# Minibinder variants against arabinose 5-phosphate isomerase KpsF

The target is bacterial arabinose 5-phosphate isomerase KpsF.

Target sequence: MRLRDLMTRDLPSAAPDDTIGEAARKMVAGDVKALPVCAEGRLVGILTDWDVTRAVAASASPTTEPVARWMSEQPVAAPPDALLTDASELMAQYQIHHLPVVRDGMVEGMVHLDVDWNRLGEAGMPAPSFQSRI

Starting binder sequence: MKLKTFKTLEELVEYLKKNPKYKELYEEGLEMAEEMFGGDENDPIVIKAAAYATYVVIQIENNPELRKKYSSSPELLIALIIAAYKKMYKKNQ

Predicted complex (target, then binder):
Amino acid sequence: MRLRDLMTRDLPSAAPDDTIGEAARKMVAGDVKALPVCAEGRLVGILTDWDVTRAVAASASPTTEPVARWMSEQPVAAPPDALLTDASELMAQYQIHHLPVVRDGMVEGMVHLDVDWNRLGEAGMPAPSFQSRI
Amino acid sequence: MKLKTFKTLEELVEYLKKNPKYKELYEEGLEMAEEMFGGDENDPIVIKAAAYATYVVIQIENNPELRKKYSSSPELLIALIIAAYKKMYKKNQ
Repeated sequence: MRLRDLMTRDLPSAAPDDTIGEAARKMVAGDVKALPVCAEGRLVGILTDWDVTRAVAASASPTTEPVARWMSEQPVAAPPDALLTDASELMAQYQIHHLPVVRDGMVEGMVHLDVDWNRLGEAGMPAPSFQSRI
Repeated sequence: MKLKTFKTLEELVEYLKKNPKYKELYEEGLEMAEEMFGGDENDPIVIKAAAYATYVVIQIENNPELRKKYSSSPELLIALIIAAYKKMYKKNQ
């Protein structure tokens, strides 16, 4: 199974010169917690709801502050033909909640995880018979 | 989410095999866990990882509010949970 078989398509994206307020609106309207940031169709960053929260906490104006100032640059990404298992290990290794799926610099989709990586490894495991040490 | 407690791995595996759809997901999880751990289907860690991941995903699938919250496909969630489990296992070796 490859990322193209199960990635989320038709995602909202941001431009680097979008304002934080515009980005927040896109997140709410699209029911997403992160936006790929694209310039001329190419992935240049990723902006999360946490990044927007940091901007607000720093008293950044939502109507003037650019996405580019608050985004993460050089995000970890994977091609659409990557194996699901390899991509899942990559996300676990870097503790990534949002993985852009990119071909030739162009975003084709996103893989996302809505829960804490630590909770996935520990949350609701069947009993101590599995031992917390696994 | 509220999860059933099992005394043994075998008890969990038997629970998963009772429903043909759960069994199918578990078998997919075994293939993923074999690939990630480098073991085979009889390796206790491969079985534990697949059974754990499949059980968690079934609880999500059977709860409409959780299913809305976790928009990822069942297969992606299984793979991500096995990857997280492998990371914890490696840290504790």

All structures and outcomes here are computed predictions, and none has been confirmed by experiment.

## The binder's helices and their contacts

The Ile60Leu/Glu75Met variant's predicted grip on the target is tighter than the starting design's. In binder helix 5, Met75 lies against target Met1 as the glutamate did, plausibly a better match for that nonpolar side chain. Leu60 in helix 3 grazes target Val115, where isoleucine had no stable partner. The pose shifts, bringing binder Tyr55 onto target Met125 and taking binder Leu9, Leu12 and Lys48 off target Phe130. Neither substitution can be credited alone, and both enter the running best.

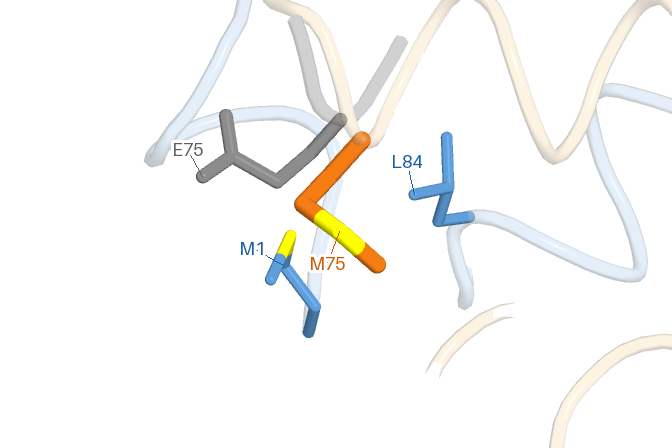
Glu75Met beside target Met1 and Leu84, with the old side chain gray, the new one orange and target residues blue. These views use one predicted model apiece and draw its polar contacts as dashes; the text goes by what most predictions agree on, which may be fewer bonds.

When Met36Ile/Tyr70Phe is introduced, the modelled complex is far weaker, with no reliable placement of the binder. In the running best, Met36 in helix 2 rests on target Thr85 and Glu89, and the loop residue Tyr70 on target Asp114. The shorter, branched isoleucine may fit poorly, or the tyrosine hydroxyl may be missed beside the aspartate. The pair is dropped.

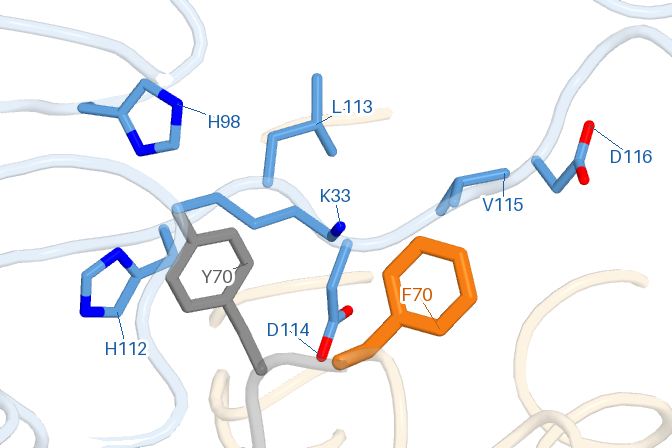
Tyr70Phe, laid onto the earlier pose, near target His112 through Asp116.

In silico, the Thr5Ser/Glu35Asn/Val56Gly/Ile81Ser variant's affinity declines sharply relative to the running best, and its binding mode is uncertain. Thr5 only brushes target Ala123, but Glu35 hydrogen-bonds to target Thr85, Val56 meets target Leu120 and Met125, and Ile81 meets target Trp117. Shortening a hydrogen-bonding side chain and stripping nonpolar bulk from two helices could each be costly. None of the four is kept.

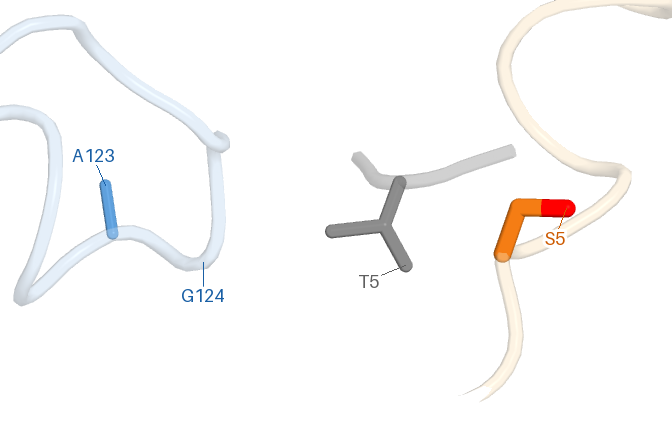
Thr5Ser, laid onto the earlier pose, near target Ala123 and Gly124.

Our model suggests that Lys86Pro severely hinders recognition of the target, leaving no dependable pose. Binder Lys86 forms a salt bridge with target Glu89. Proline removes the charge and, lacking a backbone NH, probably disrupts helix 5 as well. Lysine stays.

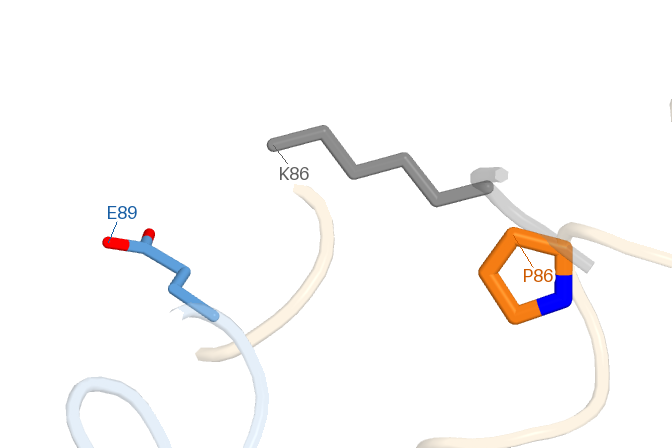
Lys86Pro beside target Glu89.

## From helix 4 to the start of helix 5

Lys69Ile, compared with the running best, is predicted to reduce affinity for the target, and the variant cannot be placed with confidence. Lys69 in binder helix 4 has no persistent target partner at this stage, so the contacts do not explain the decline. The substitution is discarded.

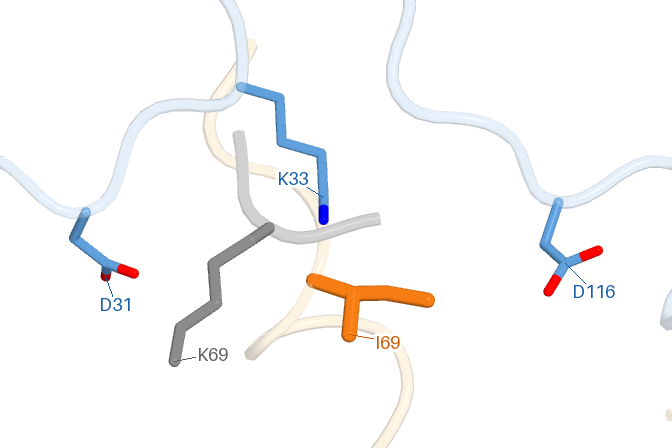
Lys69Ile, laid onto the earlier pose, near target Asp31, Lys33 and Asp116.

The Glu35Asp/Leu76Phe variant's computed grip is much looser than before, with no trustworthy pose. Aspartate keeps the charge of Glu35 but may be too short to reach target Thr85. Leu76 in helix 5 sits against target Leu84 and Val111, where a rigid ring may be too bulky. Either could be responsible, and both are set aside.

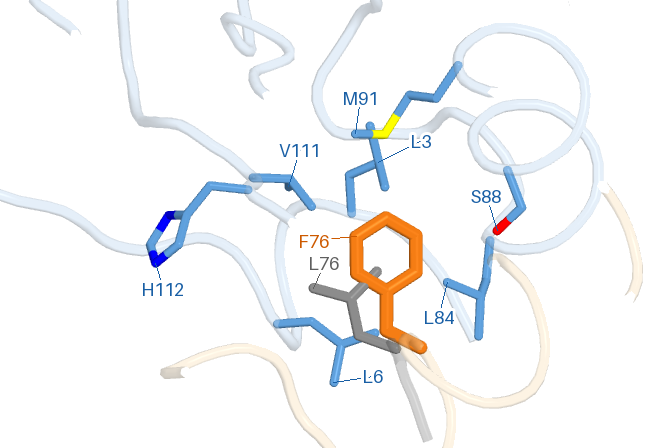
Leu76Phe among target Leu84, Ser88, Met91, Val111 and His112.

When Ser72Arg is introduced, the predicted complex is weaker and its arrangement unclear. Ser72, in the binder loop before helix 5, hydrogen-bonds to the backbone of target His112. So close an approach to the main chain probably suits a small polar residue better than a long, charged one. Serine is retained.

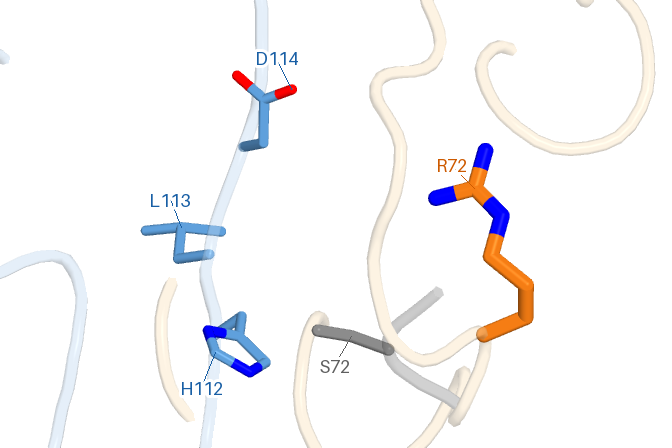
Ser72Arg beside target His112, Leu113 and Asp114.

## The edges of the contact surface

In silico, the Ala84Gln variant's affinity improves over the running best. Ala84 in helix 5 touches Pro128 and Phe130 in the target's tail, whereas the longer glutamine meets target Ala92. Binder Tyr52 gains a hydrogen bond to the backbone of target Pro126, binder Lys68 comes against the like-charged target Lys33, and binder Tyr70 leaves target Asp114. The benefit may come from this wider rearrangement as much as from the new side-chain contact. Gln84 joins the running best.

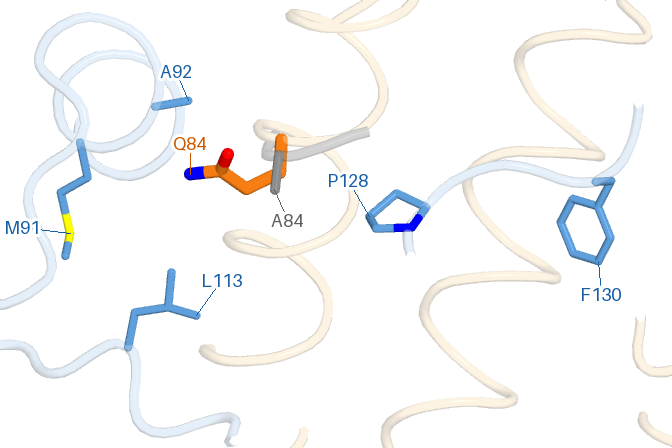
Ala84Gln with target Met91, Ala92, Leu113, Pro128 and Phe130.

Our model suggests that Lys69Met hinders recognition of the target. Binder Lys69 now lies against target Asp31, while methionine turns to target Asp116 and Arg119. Binder Glu65 loses its backbone hydrogen bond to that arginine, and binder Leu66 loses contact with it too. The new packing apparently does not make up for what is displaced, and the variant is dropped.

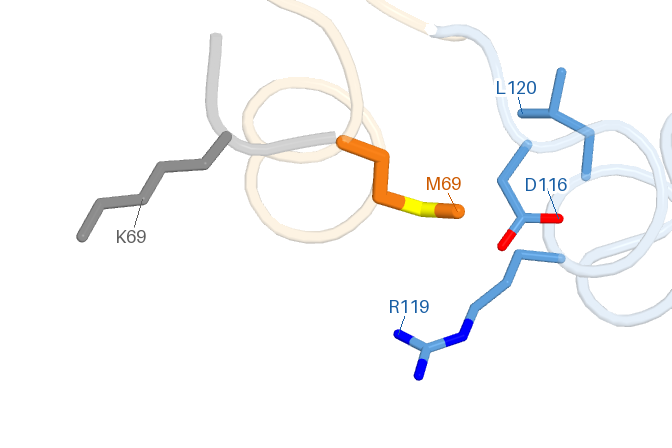
Lys69Met, with the old binder laid onto the new pose, near target Asp116, Arg119 and Leu120.

Gln59Val, compared with the running best, is predicted to reduce affinity substantially. Both side chains in helix 3 touch target Met125, but the pose shifts. Binder Leu60 gains target Met125 and binder Tyr70 gains target Val115, while helix 4 again lets go of target Arg119. Valine's poorer fit to helical geometry may contribute, though the contacts hardly account for so large a loss. Gln59 stays.

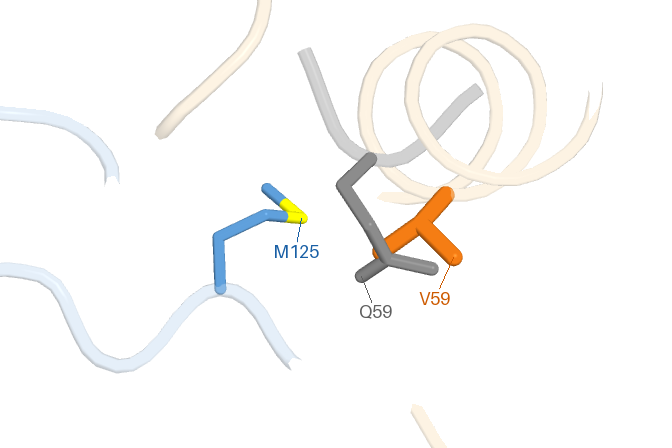
Gln59Val beside target Met125.

The Ser73Val variant's modelled grip is far looser than before. The loop serine only skims target Leu6, and valine makes fuller contact with it. The binder moves, however, bringing its Tyr70 onto target Asp114 and Val115 and breaking the bond from its Glu65 to target Arg119. Serine often stabilizes the start of a helix, a possible role here that valine could not fill. The substitution is not kept.

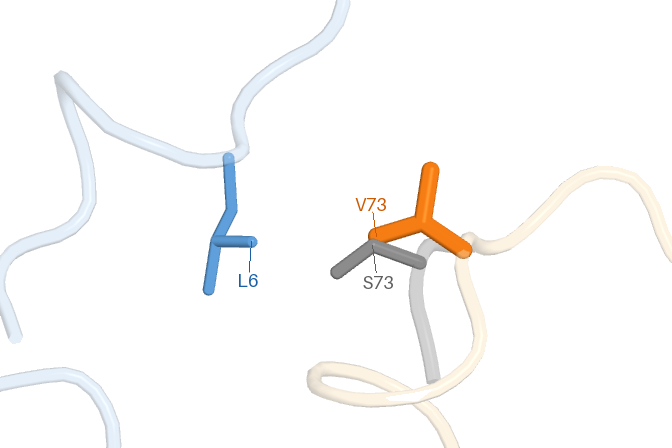
Ser73Val beside target Leu6.

## The target's C-terminal tail

When Tyr52Lys/Val56Tyr/Lys69Trp/Tyr85Phe is introduced, the predicted complex is tighter. In helix 3, Tyr52 had bonded to the backbone of target Pro126 and covered target Ala127, Pro128 and Phe130. Lys52 instead hydrogen-bonds to the backbones of target Ser129, Phe130 and Ser132, and to the Ser132 side chain. Where Val56 made only glancing contacts, Tyr56 spans target Trp117, Met125, Pro126 and Pro128, bonding to the backbones of Met125 and Pro126.

Trp69 leaves target Asp31 to lie across target Asp116, Arg119 and Leu120, pairing its backbone with that of Asp116. Phe85 keeps target Pro128 and Phe130 and adds Ser129. The pose shifts, and binder Leu9 reaches target Ile134. Together the changes seem to hold the tail more fully, with lysine serving its exposed carbonyls and rings covering its nonpolar parts. Their shares cannot be separated, and all four enter the running best.

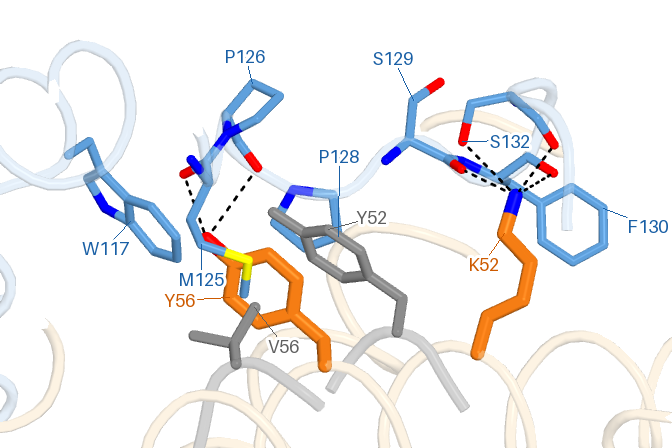
Tyr52Lys and Val56Tyr with target Trp117, Met125, Pro126, Pro128, Ser129, Phe130 and Ser132.

In silico, the Phe85Leu variant's affinity is about on par with the running best. Leucine in helix 5 keeps target Ser129 and Phe130 but gives up Pro128, and binder Tyr56 loses its bond to target Pro126. A sizeable nonpolar side chain appears sufficient here, aromatic or not. With no clear gain, Phe85 stays.

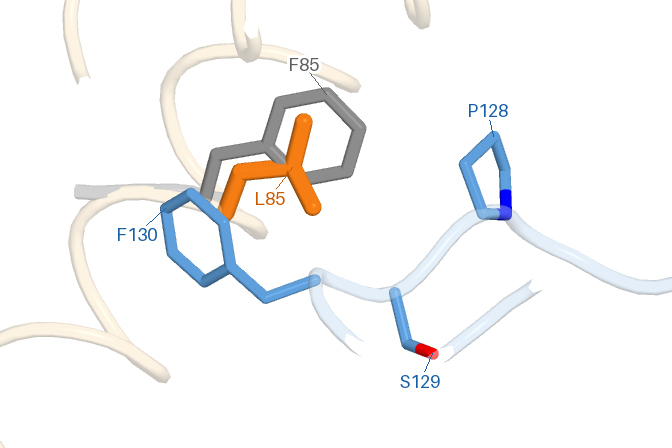
Phe85Leu beside target Pro128, Ser129 and Phe130.

Our model suggests that Tyr56Ile has little effect on recognition of the target. Isoleucine still reaches target Trp117, Met125 and Pro128, but lacks the tyrosine's backbone hydrogen bonds. Binder Met88 picks up target Phe130 as some contacts around helix 4 fade. Filling this space probably matters more than those bonds. The running best keeps Tyr56.

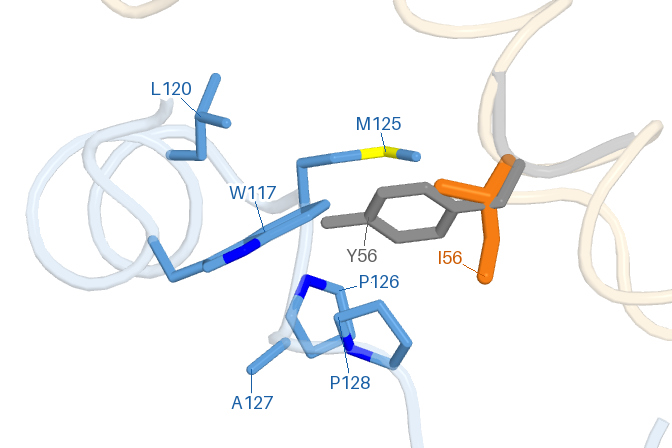
Tyr56Ile among target Trp117, Leu120 and Met125 through Pro128.

## Helix 5 against target Ser88 and Glu89

Ala83Gln/Lys86Asp, compared with the running best, is predicted to reduce affinity greatly, and no convincing pose emerges. Binder Ala83 fits against target Ser88 and Glu89, where glutamine may lack room. Asp86 would replace the salt bridge to target Glu89 with repulsion. The loss agrees with the Lys86Pro result, although crowding at position 83 could also explain it. Both are discarded.

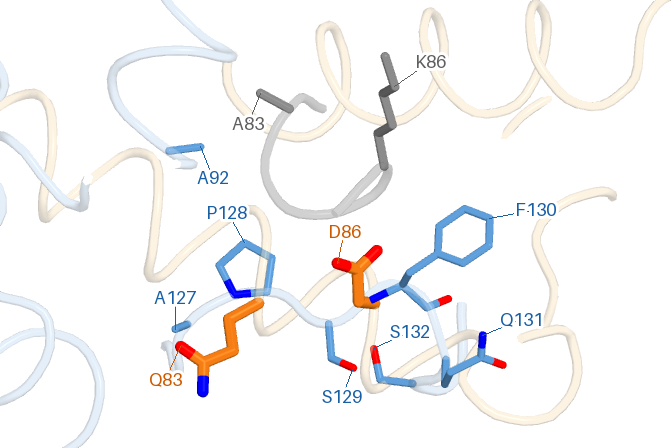
Ala83Gln and Lys86Asp, laid onto the earlier pose, with target Ala92 and Ala127 through Ser132.

The Leu80Gln variant's predicted grip is much tighter than before. Glutamine keeps the leucine's contacts with target Ser88, Met91 and Leu113 and adds a hydrogen bond to Ser88. The likely advantage is an amide that satisfies a hydroxyl within an otherwise nonpolar patch. Binder Ala49 also gains target Phe130 and binder Ser72 bonds to the backbone of target Asp114, while a few contacts elsewhere lapse, including the bond from binder Tyr56 to target Pro126. Gln80 joins the running best.

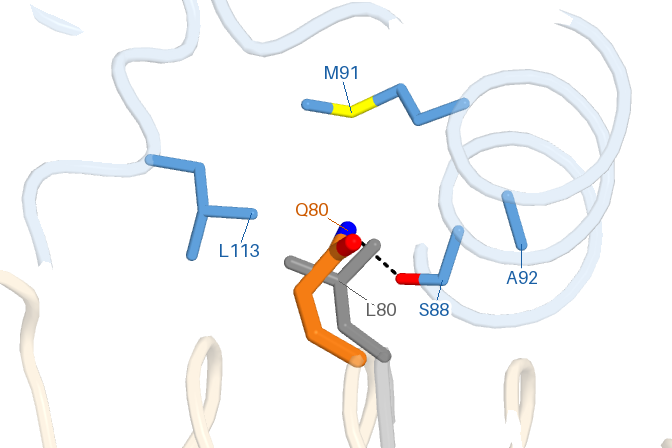
Leu80Gln with target Ser88, Met91, Ala92 and Leu113.

## The loop at target Asp114 and the flanking helices

When Glu35Lys/Trp69Tyr/Ser71Pro/Ala79Arg is introduced, the computed complex is far weaker. Lys35 loses the hydrogen bond to target Thr85 and only grazes target Glu89, and binder Met32 and Met36 also lose their contacts there. Pro71 lies along target Leu113 to Val115 but forfeits the serine's backbone and side-chain bonds to Asp114. Arg79 trades packing against target Leu84 for a bond to Ser88, while Tyr69 keeps the tryptophan's contacts and adds a bond to target Arg119. The new bonds apparently cannot offset the losses at helix 2 and the loop, though no single substitution can be blamed. All four are dropped.

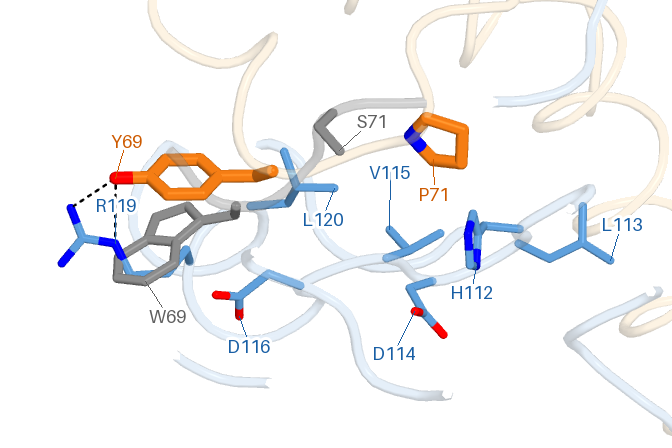
Trp69Tyr and Ser71Pro with target His112 through Asp116, Arg119 and Leu120.

In silico, the Leu12Ile/Lys52His/Ser71Leu/Met75Phe variant's affinity falls far below the running best. His52 touches target Phe130 but makes none of the lysine's hydrogen bonds. Ile12 in helix 1 loses target Ile134, and binder Phe6, Ile45 and Lys48 also give up contacts with the tail. Leu71 keeps only the backbone pairing with target Asp114, while Phe75 still meets target Met1. Release of the tail is a plausible cause, but the substitutions are not tested separately. The running best stands.

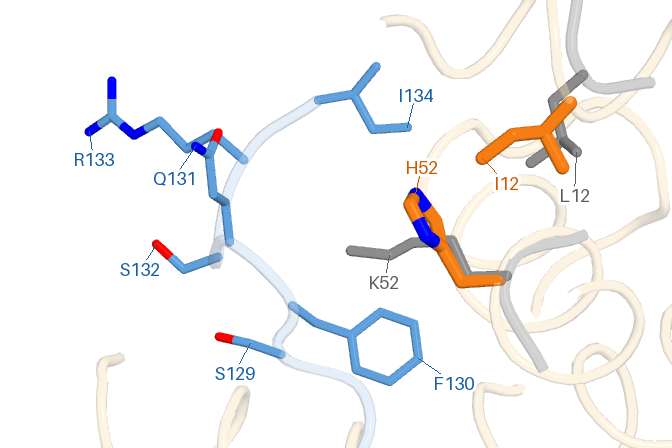
Lys52His and Leu12Ile with target Ser129 through Ile134.

## What the target wants from a binder

The overall best is the Leu80Gln variant, which carries Tyr52Lys/Val56Tyr/Ile60Leu/Lys69Trp/Glu75Met/Leu80Gln/Ala84Gln/Tyr85Phe relative to the start. It is predicted to bind far better than the starting design, and its interface is modelled with confidence.

Final binder sequence: MKLKTFKTLEELVEYLKKNPKYKELYEEGLEMAEEMFGGDENDPIVIKAAAKATYYVIQLENNPELRKWYSSSPMLLIAQIIAQFKKMYKKNQ

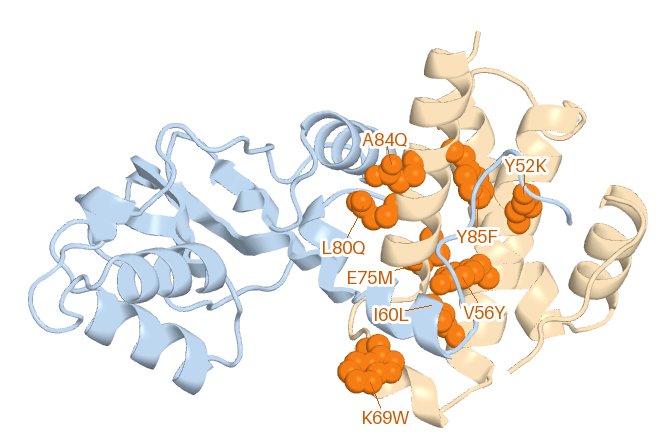
The whole final complex, with the target pale blue, the binder pale orange and side chains that differ from the start shown as orange spheres.

Against the target's helix from Leu84 to Ala92, the predictions favor close packing with well-placed polar partners. Binder Gln80 at target Ser88 has the strongest individual support, alongside Lys86 at target Glu89 and Glu35 at target Thr85. Gln84 also helps when introduced, although it has no steady target contact in the final model. Binder Met36, Leu76, Ala79 and Ala83 supply nonpolar packing, and every variant that alters them fares poorly, always with other substitutions present.

Along target His112 to Leu120, the predictions favor small hydrogen-bonding residues at binder positions 71 and 72. An aromatic ring at 69 is compatible with this stretch, whereas isoleucine and methionine each do worse than lysine. For the target's tail, the favored arrangement has Lys52 bonding to the backbone, nonpolar bulk at 56 and 85, aromatic or aliphatic, and Leu9 and Leu12 against target Ile134.

The predictions disfavor proline at binder position 86, arginine at 72 and valine at 59 or 73. On evidence from combined substitutions, they also argue against an acid facing target Glu89 and against shortening or reversing the charge of binder Glu35. Added nonpolar contact alone does not reliably help, especially where it moves the binder or displaces hydrogen bonds.